A lone tryptophan stands out in the site on this target, a mitochondrial import inner membrane translocase subunit from jawed vertebrates. An 88-residue helical minibinder lies across it and the neighbouring helices.

Target sequence: MAELGEADEAELQRLVAAEQQKAQFTAQVHHIIELCWDKCVEKPRNRLDSRTENCLSSCVDRFIDTALAITSRFAQIVQKGGQ

Starting binder: DSFFERMALRAGSPGGKKYRRLALAFYIMAYKKLAKAIEELMKGMDPEEDEEIIEELGTLADFLDELIEEAEEELEVVEAMIAAEKRQ

Predicted complex (target, then binder):
């Protein structure tokens, strides 16, 4: 039988890192959503007019452009870190 | 006044459920846009050279799908609560 203790520790470390990545990703996504909402929605309302909806959609689109640029750089960093 | 309080309203105020419905709809829209953008980014990558990176991005897209499902389930609950208030 292989050295299960070392393989188990490495697997646990990968699982912990994956959970930390999900938490960080979620926090960043929610942060941008909060920024867009605060920028576009002035008061609590039951309905959003079309101008507010367009503001929210445009804000999210700008966020996605930034996330794609960051994601491409993260992909480079992960590949180098894997080496 | 924190954004979290405005977005995750659990209060019994008359407008709170409808405000939360709007916030959930926005969360879902943002998640779906991001998931689609990640999938489009992966299409531009080389499956052989970028395999590990594509796998990691796919994991994030799958996680976004989970967030969407959870948010859509909560939205259905909020919609039901609003509908129950109108049955008078």
């Amino acid at each position: 039988m292989a050295e299960l203790g070392e393989a188990d520790e490495a697997e646990l470390q990968r699982l912990v890192a994956a959970e930390q990545q999900k938490a960080q990703f979620t926090a960043q996504v929610h942060h941008i959503i909060e920024l867009c909402w605060d920028k576009c929605v002035e008061k609590p309302r039951n309905r959003l007019d079309s101008r507010t909806e367009n503001c929210l959609s445009s804000c999210v689109d700008r966020f996605i452009d930034t996330a794609l640029a960051i994601t491409s750089r993260f992909a480079q960093i992960v590949q180098k870190g894997g080496q | 006044d924190s954004f979290f309080e405005r977005m995750a309203l659990r209060a019994g105020s008359p407008g709170g459920k409808k405000y939360r419905r709007l916030a959930l709809a926005f969360y879902i829209m943002a998640y779906k846009k991001l998931a689609k953008a990640i999938e489009e980014l992966m299409k531009g990558m080389d499956p052989e050279e970028d395999e590990e990176i594509i796998e990691e991005l796919g994991t994030l897209a799958d996680f976004l799908d989970e967030l969407i499902e959870e948010a859509e389930e909560e939205l259905e609950v909020v919609e039901a609560m609003i509908a129950a208030e109108k049955r008078q």

All structures here are computed, and every outcome reflects how a model rates the predicted interface, with nothing measured. Each round mutates the incumbent, the best design so far. Mutated residues belong to the binder, and the partners they touch belong to the target.

## Round 1: Leu60 and Leu67

The binder gets alanine in place of Leu60, which rests on target Phe25, and lysine in place of Leu67, which grazes Thr26. Predicted binding is weaker. Ala60 only brushes Phe25 and Thr71, and Lys67 has no lasting partner, so lost hydrophobic contact is the likely cause.

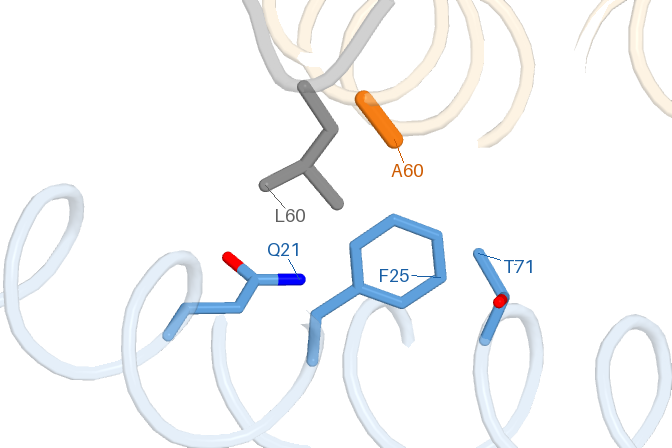
Alanine in place of Leu60, with the old side chain gray, the new one orange, and target Gln21, Phe25 and Thr71 blue. Dashes in these pictures mark polar contacts in a single prediction; the description keeps to bonds found in a majority of the models.

## Round 2: Leu34 and Phe63

Isoleucine goes in place of Leu34, which touches target Phe25, and valine in place of Phe63, which touches Lys22 and Phe25. The modelled interaction gets stronger, and both mutations carry forward. Val63 keeps the same partners, while Ile34 shifts to Val29 and Ile64. Its beta-branched shape may suit that aliphatic patch, though either mutation could be responsible. Binder Leu67 also settles onto Thr26.

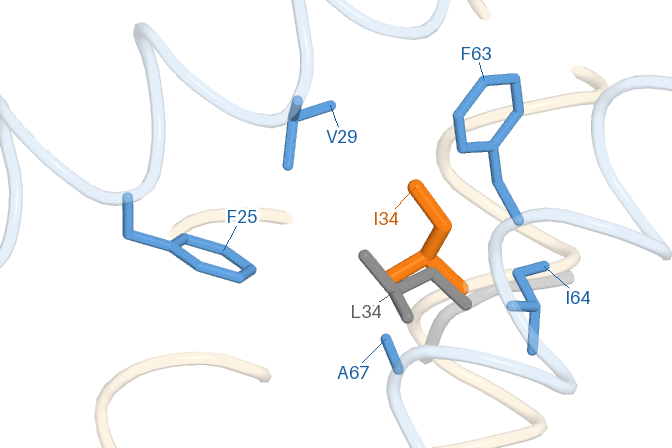
Isoleucine in place of Leu34, with target Phe25, Val29, Phe63 and Ile64.

## Round 3: Phe26 and Asp50

Next come leucine in place of Phe26, which nestles among target Ile33, Cys36, Trp37, Leu56 and Val60, and alanine in place of Asp50, which lacks a regular partner. This pair comes out behind in the prediction. Leu26 keeps Trp37 and Leu56 but trades the rest for Leu48 and Glu53, suggesting it fills the hydrophobic pocket less well.

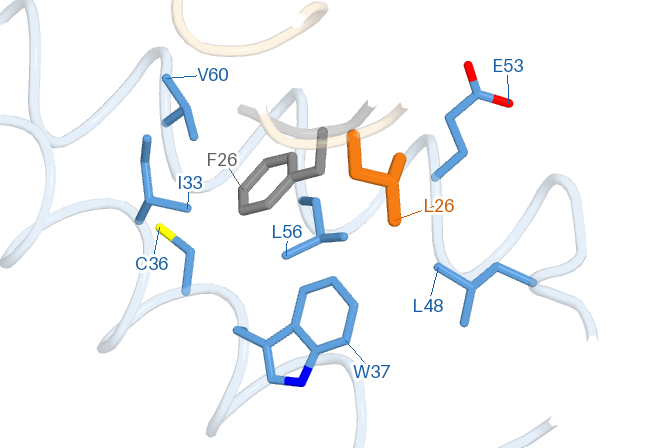
Leucine in place of Phe26, with target Ile33, Trp37, Leu48, Leu56 and Val60.

## Round 4: Tyr27 and Ala30

This round puts leucine in place of Tyr27, which lies against target His30 and Ile33, and glycine in place of Ala30, which meets Ile33 and Val60. Predicted binding is essentially unchanged, so the incumbent stays. Leu27 retains Ile33, and Gly30 skims Ile33 and Leu56. New packing elsewhere, including binder Ile38 on Phe25, may compensate.

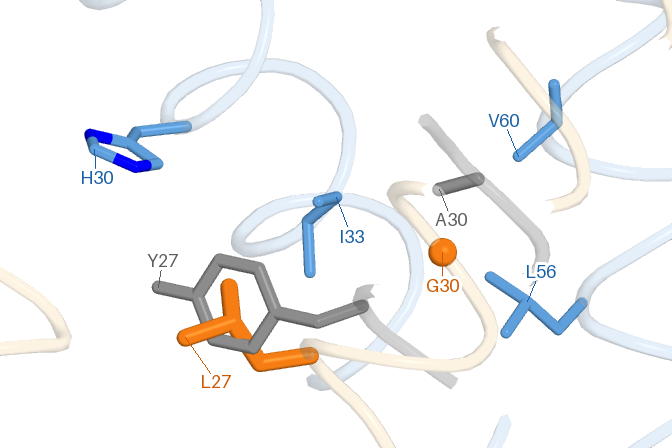
Leucine in place of Tyr27 and glycine in place of Ala30, with target His30, Ile33, Leu56 and Val60.

## Round 5: Tyr31 and Ile53

The mutations are tryptophan in place of Tyr31 and phenylalanine in place of the currently unengaged Ile53. Tyr31 touches target Val29, His30 and Ile33 and hydrogen-bonds to the histidine. Predicted binding is greatly reduced. Trp31 loses Val29 and the hydrogen bond, while Phe53 hardly reaches Thr71 and Ser72. The missing hydroxyl and bulkier ring at 31 are plausible causes, but Phe53 may contribute.

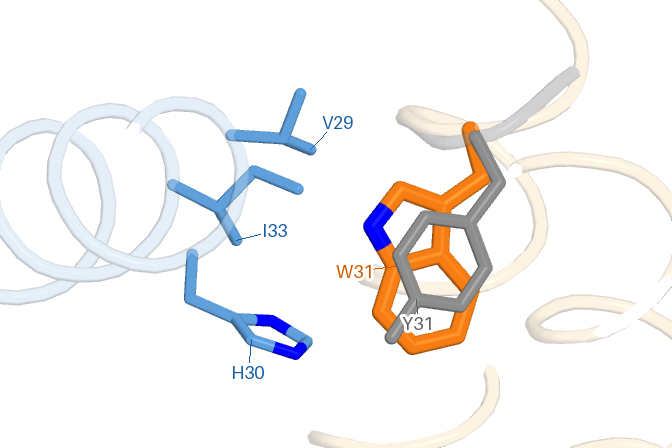
Tryptophan in place of Tyr31, with target Val29, His30 and Ile33.

## Round 6: Leu22 and Phe26

Alanine in place of Leu22, which lines the target loop at Asn46, Arg47 and Leu48, accompanies leucine in place of the pocket residue Phe26. The modelled interaction gets weaker. Ala22 reaches only Leu48, and Leu26 sits against Leu48, Glu53 and Leu56, losing Trp37. Both smaller side chains probably leave useful surface uncovered.

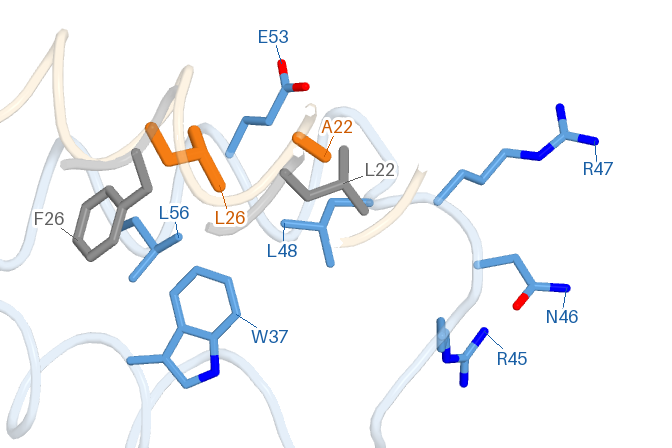
Alanine in place of Leu22 and leucine in place of Phe26, with target Trp37, Asn46, Arg47, Leu48 and Leu56.

## Round 7: Phe26 and Asp50

Here methionine goes in place of Phe26, in the pocket beside target Trp37, and asparagine in place of the unpartnered Asp50. Predicted binding is reduced. Met26 touches Trp37, Glu53 and Leu56 but misses Ile33, Cys36 and Val60, and Asn50 stays free. A flexible chain seems a poor substitute for the flat ring.

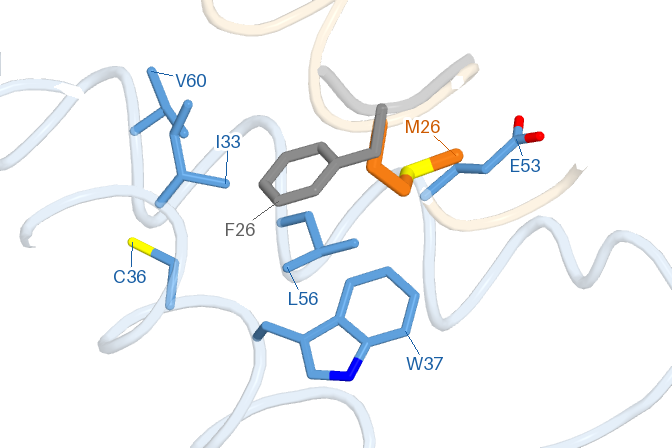
Methionine in place of Phe26, with target Ile33, Cys36, Trp37, Glu53, Leu56 and Val60.

## Round 8: Ala23 and Leu41

The binder takes serine in place of Ala23, which abuts target Trp37, and methionine in place of Leu41, presently without a stable contact. The pair is predicted to be harmless, but is not kept. Ser23 still meets Trp37 and Met41 only grazes Leu68, consistent with little change in packing.

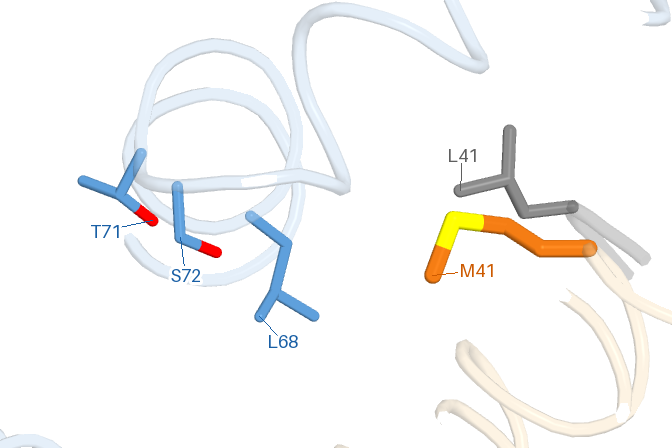
Methionine in place of Leu41, with target Leu68, Thr71 and Ser72.

## Round 9: Phe26 and Leu67

Tyrosine goes in place of Phe26, in the target's Trp37 pocket, and alanine in place of Leu67, which leans on Thr26. In the prediction, this design comes out behind. Tyr26 keeps most pocket partners and hydrogen-bonds to the Ile33 backbone, whereas Ala67 lets go of Thr26, which may be the costlier change.

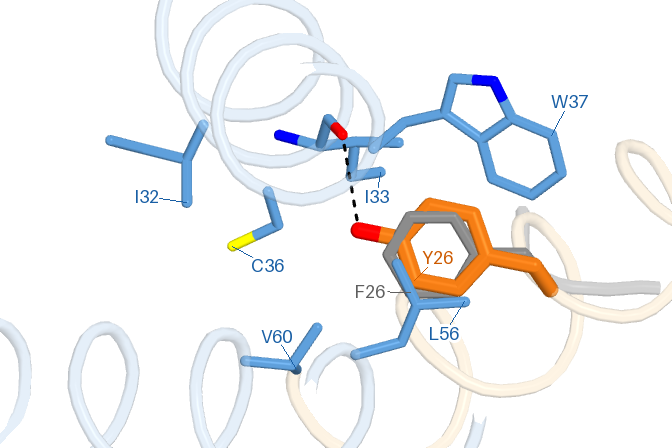
Tyrosine in place of Phe26, with target Ile33, Cys36, Trp37, Leu56 and Val60.

## Round 10: Phe26 and Glu49

Tyrosine in place of the pocket's Phe26 now comes with alanine in place of Glu49, a loop residue brushing target Lys80. Predicted binding is about the same, and the incumbent stays. Tyr26 repeats its backbone hydrogen bond, and Ala49 has no partner. The pocket apparently accepts either ring, which points to Ala67 as the liability in round 9.

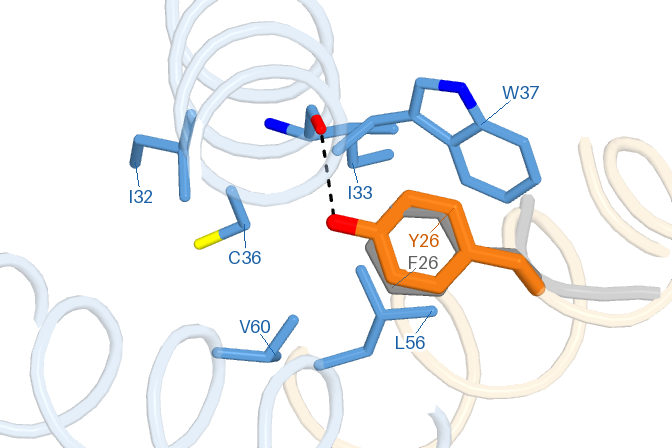
Tyrosine in place of Phe26, among target Ile32, Ile33, Cys36, Trp37, Leu56 and Val60.

## Round 11: Leu60 and Val63

This variant has methionine in place of Leu60, which contacts target Phe25, and threonine in place of Val63, which contacts Lys22 and Phe25. It comes out level in the prediction and is set aside. Both new residues reach Phe25, so keeping that ring covered may be enough.

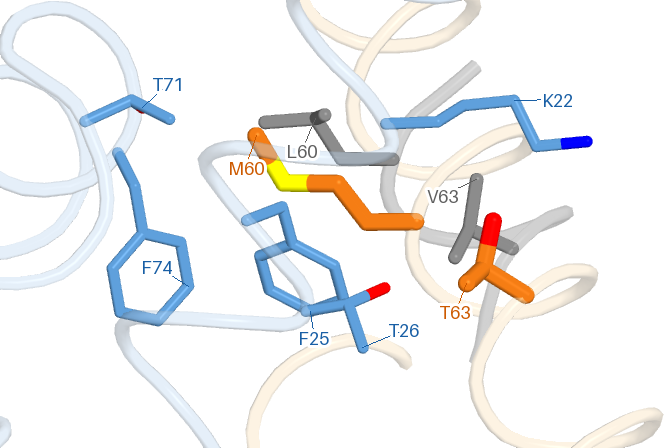
Methionine in place of Leu60 and threonine in place of Val63, with target Lys22, Phe25 and Thr26.

## Round 12: Ile53 and Thr59

Asparagine goes in place of the unengaged Ile53, and alanine in place of Thr59, which touches target Lys22. The modelled interaction holds steady, and neither is kept. Neither new residue engages the target, suggesting Thr59 is dispensable. Binder Leu67 also slips off Thr26, so that contact alone cannot readily explain round 9.

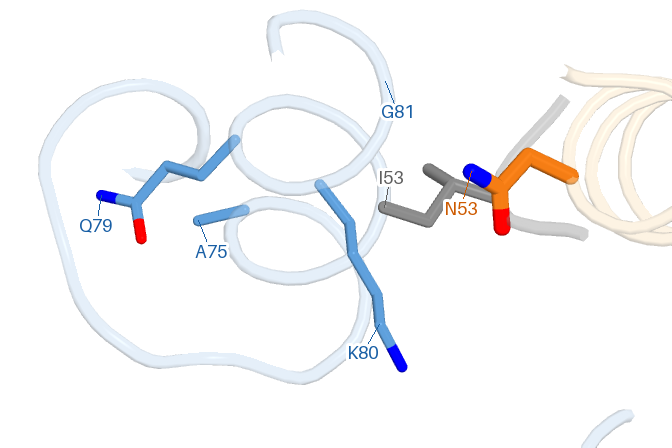
Asparagine in place of Ile53, with target Ala75, Gln79 and Lys80.

## Round 13: Tyr27 and Asp50

Glutamine in place of Tyr27, which rests on target His30 and Ile33, is paired with leucine in place of the unpartnered Asp50. Predicted binding is improved, making this the incumbent. Gln27 only skims Ile33, but Leu50 lies against Ala75 and Gln79, and binder Leu41 gains Thr71. Extended nonpolar packing along this target helix is the likely benefit, although the leucine is not tested alone.

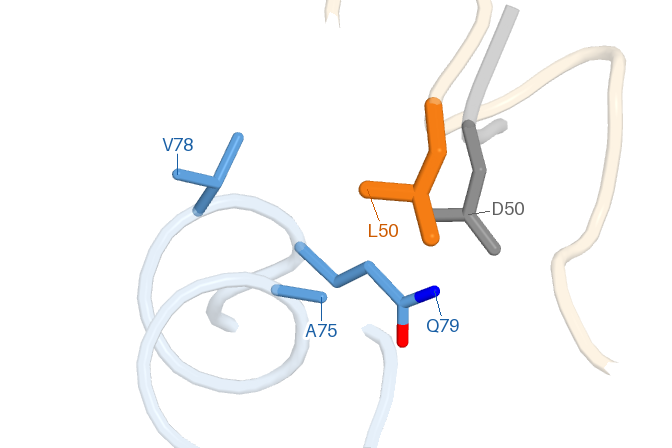
Leucine in place of Asp50, with target Ala75, Val78 and Gln79.

## Round 14: Ile34 and Leu67

The binder receives alanine in place of Ile34, which spans target Val29 and Ile64, and aspartate in place of Leu67, which meets Thr26. The modelled interaction gets much weaker. Ala34 keeps only Ile64, Asp67 scarcely reaches Thr26, and binder Leu41 loses Leu68 and Thr71. Binder Arg6 also loses its salt bridge to Asp38. A cavity at 34 and a charge at 67 may together loosen the wider interface.

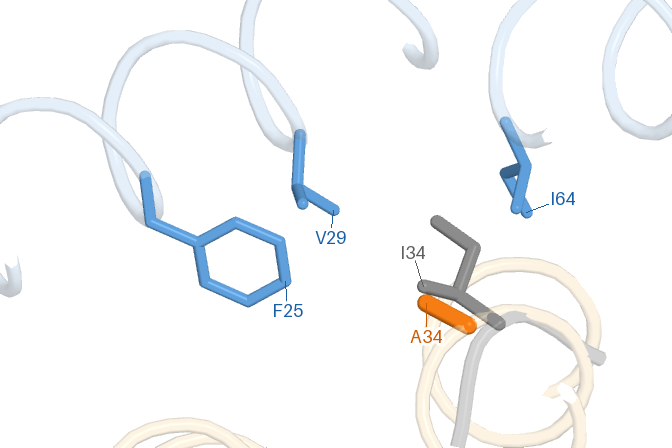
Alanine in place of Ile34, with target Phe25, Val29 and Ile64.

## Round 15: Ser2 and Glu56

Valine goes in place of Ser2 and arginine in place of Glu56, residues that lightly touch target Glu34 and Gln21, respectively. Predicted binding is effectively unchanged, as is the incumbent. Both contacts remain glancing, which probably explains why even a charge reversal matters little.

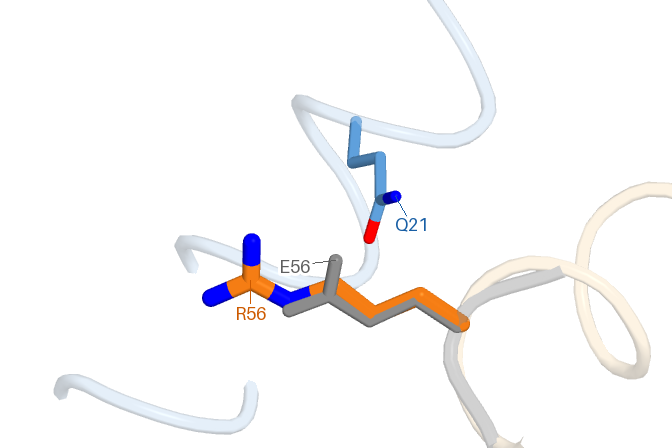
Arginine in place of Glu56, with target Gln21.

## Round 16: Arg21 and Ile34

This round tries methionine in place of Arg21, which has no consistent partner, and phenylalanine in place of Ile34, seated on target Val29 and Ile64. The combination is predicted to be harmful. Met21 stays free, while Phe34 adds Phe25 and Ile32, so their own contacts do not explain the loss. Binder Leu41 leaves Leu68, hinting that the larger ring disturbs nearby packing.

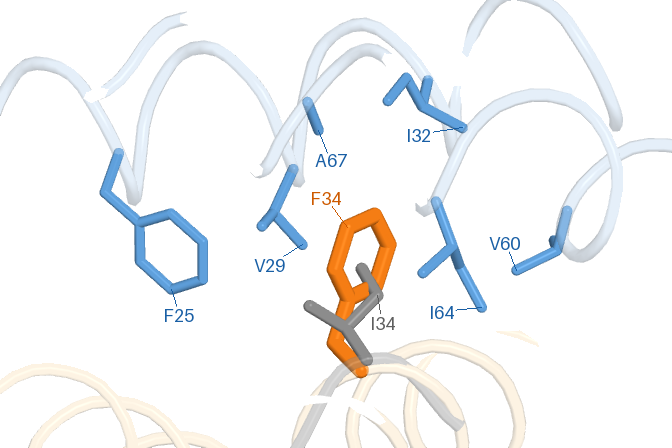
Phenylalanine in place of Ile34, with target Phe25, Val29, Ile32 and Ile64.

## Round 17: Phe4 and Lys33

Histidine goes in place of Phe4, which touches target His30, and arginine in place of Lys33, which lies on Val60, hydrogen-bonds to Ser57 and forms a salt bridge with Asp61. Predicted binding is weaker. His4 disengages, and Arg33 keeps Val60 and Asp61 but loses Ser57. Either loss could account for the result.

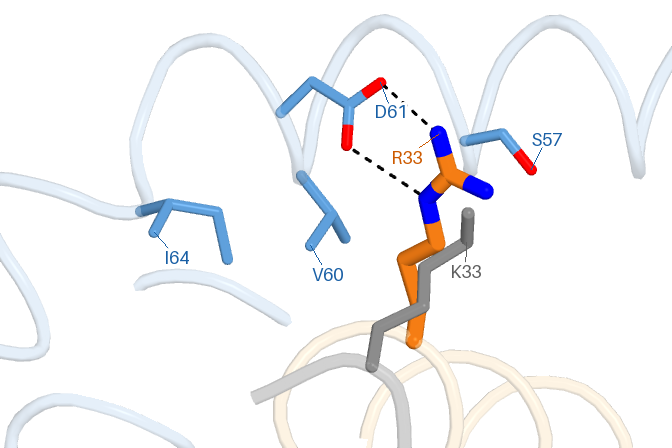
Arginine in place of Lys33, with target Ser57, Val60, Asp61 and Ile64.

## What the predictions favor

The best design comes from round 13, and its predicted binding is far stronger than the starting binder's. It carries glutamine in place of Tyr27, isoleucine in place of Leu34, leucine in place of Asp50 and valine in place of Phe63.

Final binder: DSFFERMALRAGSPGGKKYRRLALAFQIMAYKKIAKAIEELMKGMDPEELEEIIEELGTLADVLDELIEEAEEELEVVEAMIAAEKRQ

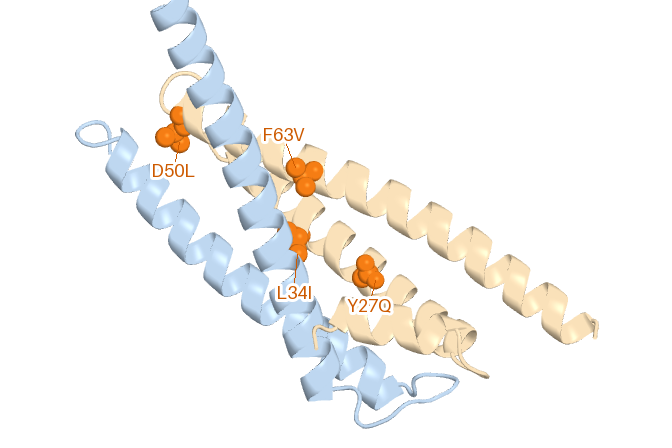
The final complex, with the target pale blue, the binder pale orange and side chains that differ from the start as orange spheres.

Mutations come in pairs throughout, so preferences at single positions are inferences. On the binder's second helix, the predictions favor phenylalanine or tyrosine at 26 for the target's Trp37 pocket, tyrosine at 31 to hydrogen-bond with His30, and a medium-sized isoleucine at 34 against Val29 and Ile64. More tentatively, they favor keeping binder Phe4, Leu22 and Lys33.

On the third helix, they favor leucine at 50 against target Ala75 and Gln79, leucine or methionine at 60 over Phe25, compact valine or threonine at 63, and leucine at 67. Binder positions 2, 27, 56 and 59 look permissive. The changes to avoid are removing the ring at 26, putting tryptophan at 31, making 34 much smaller or larger, and trading the interface leucines for alanine or charged residues.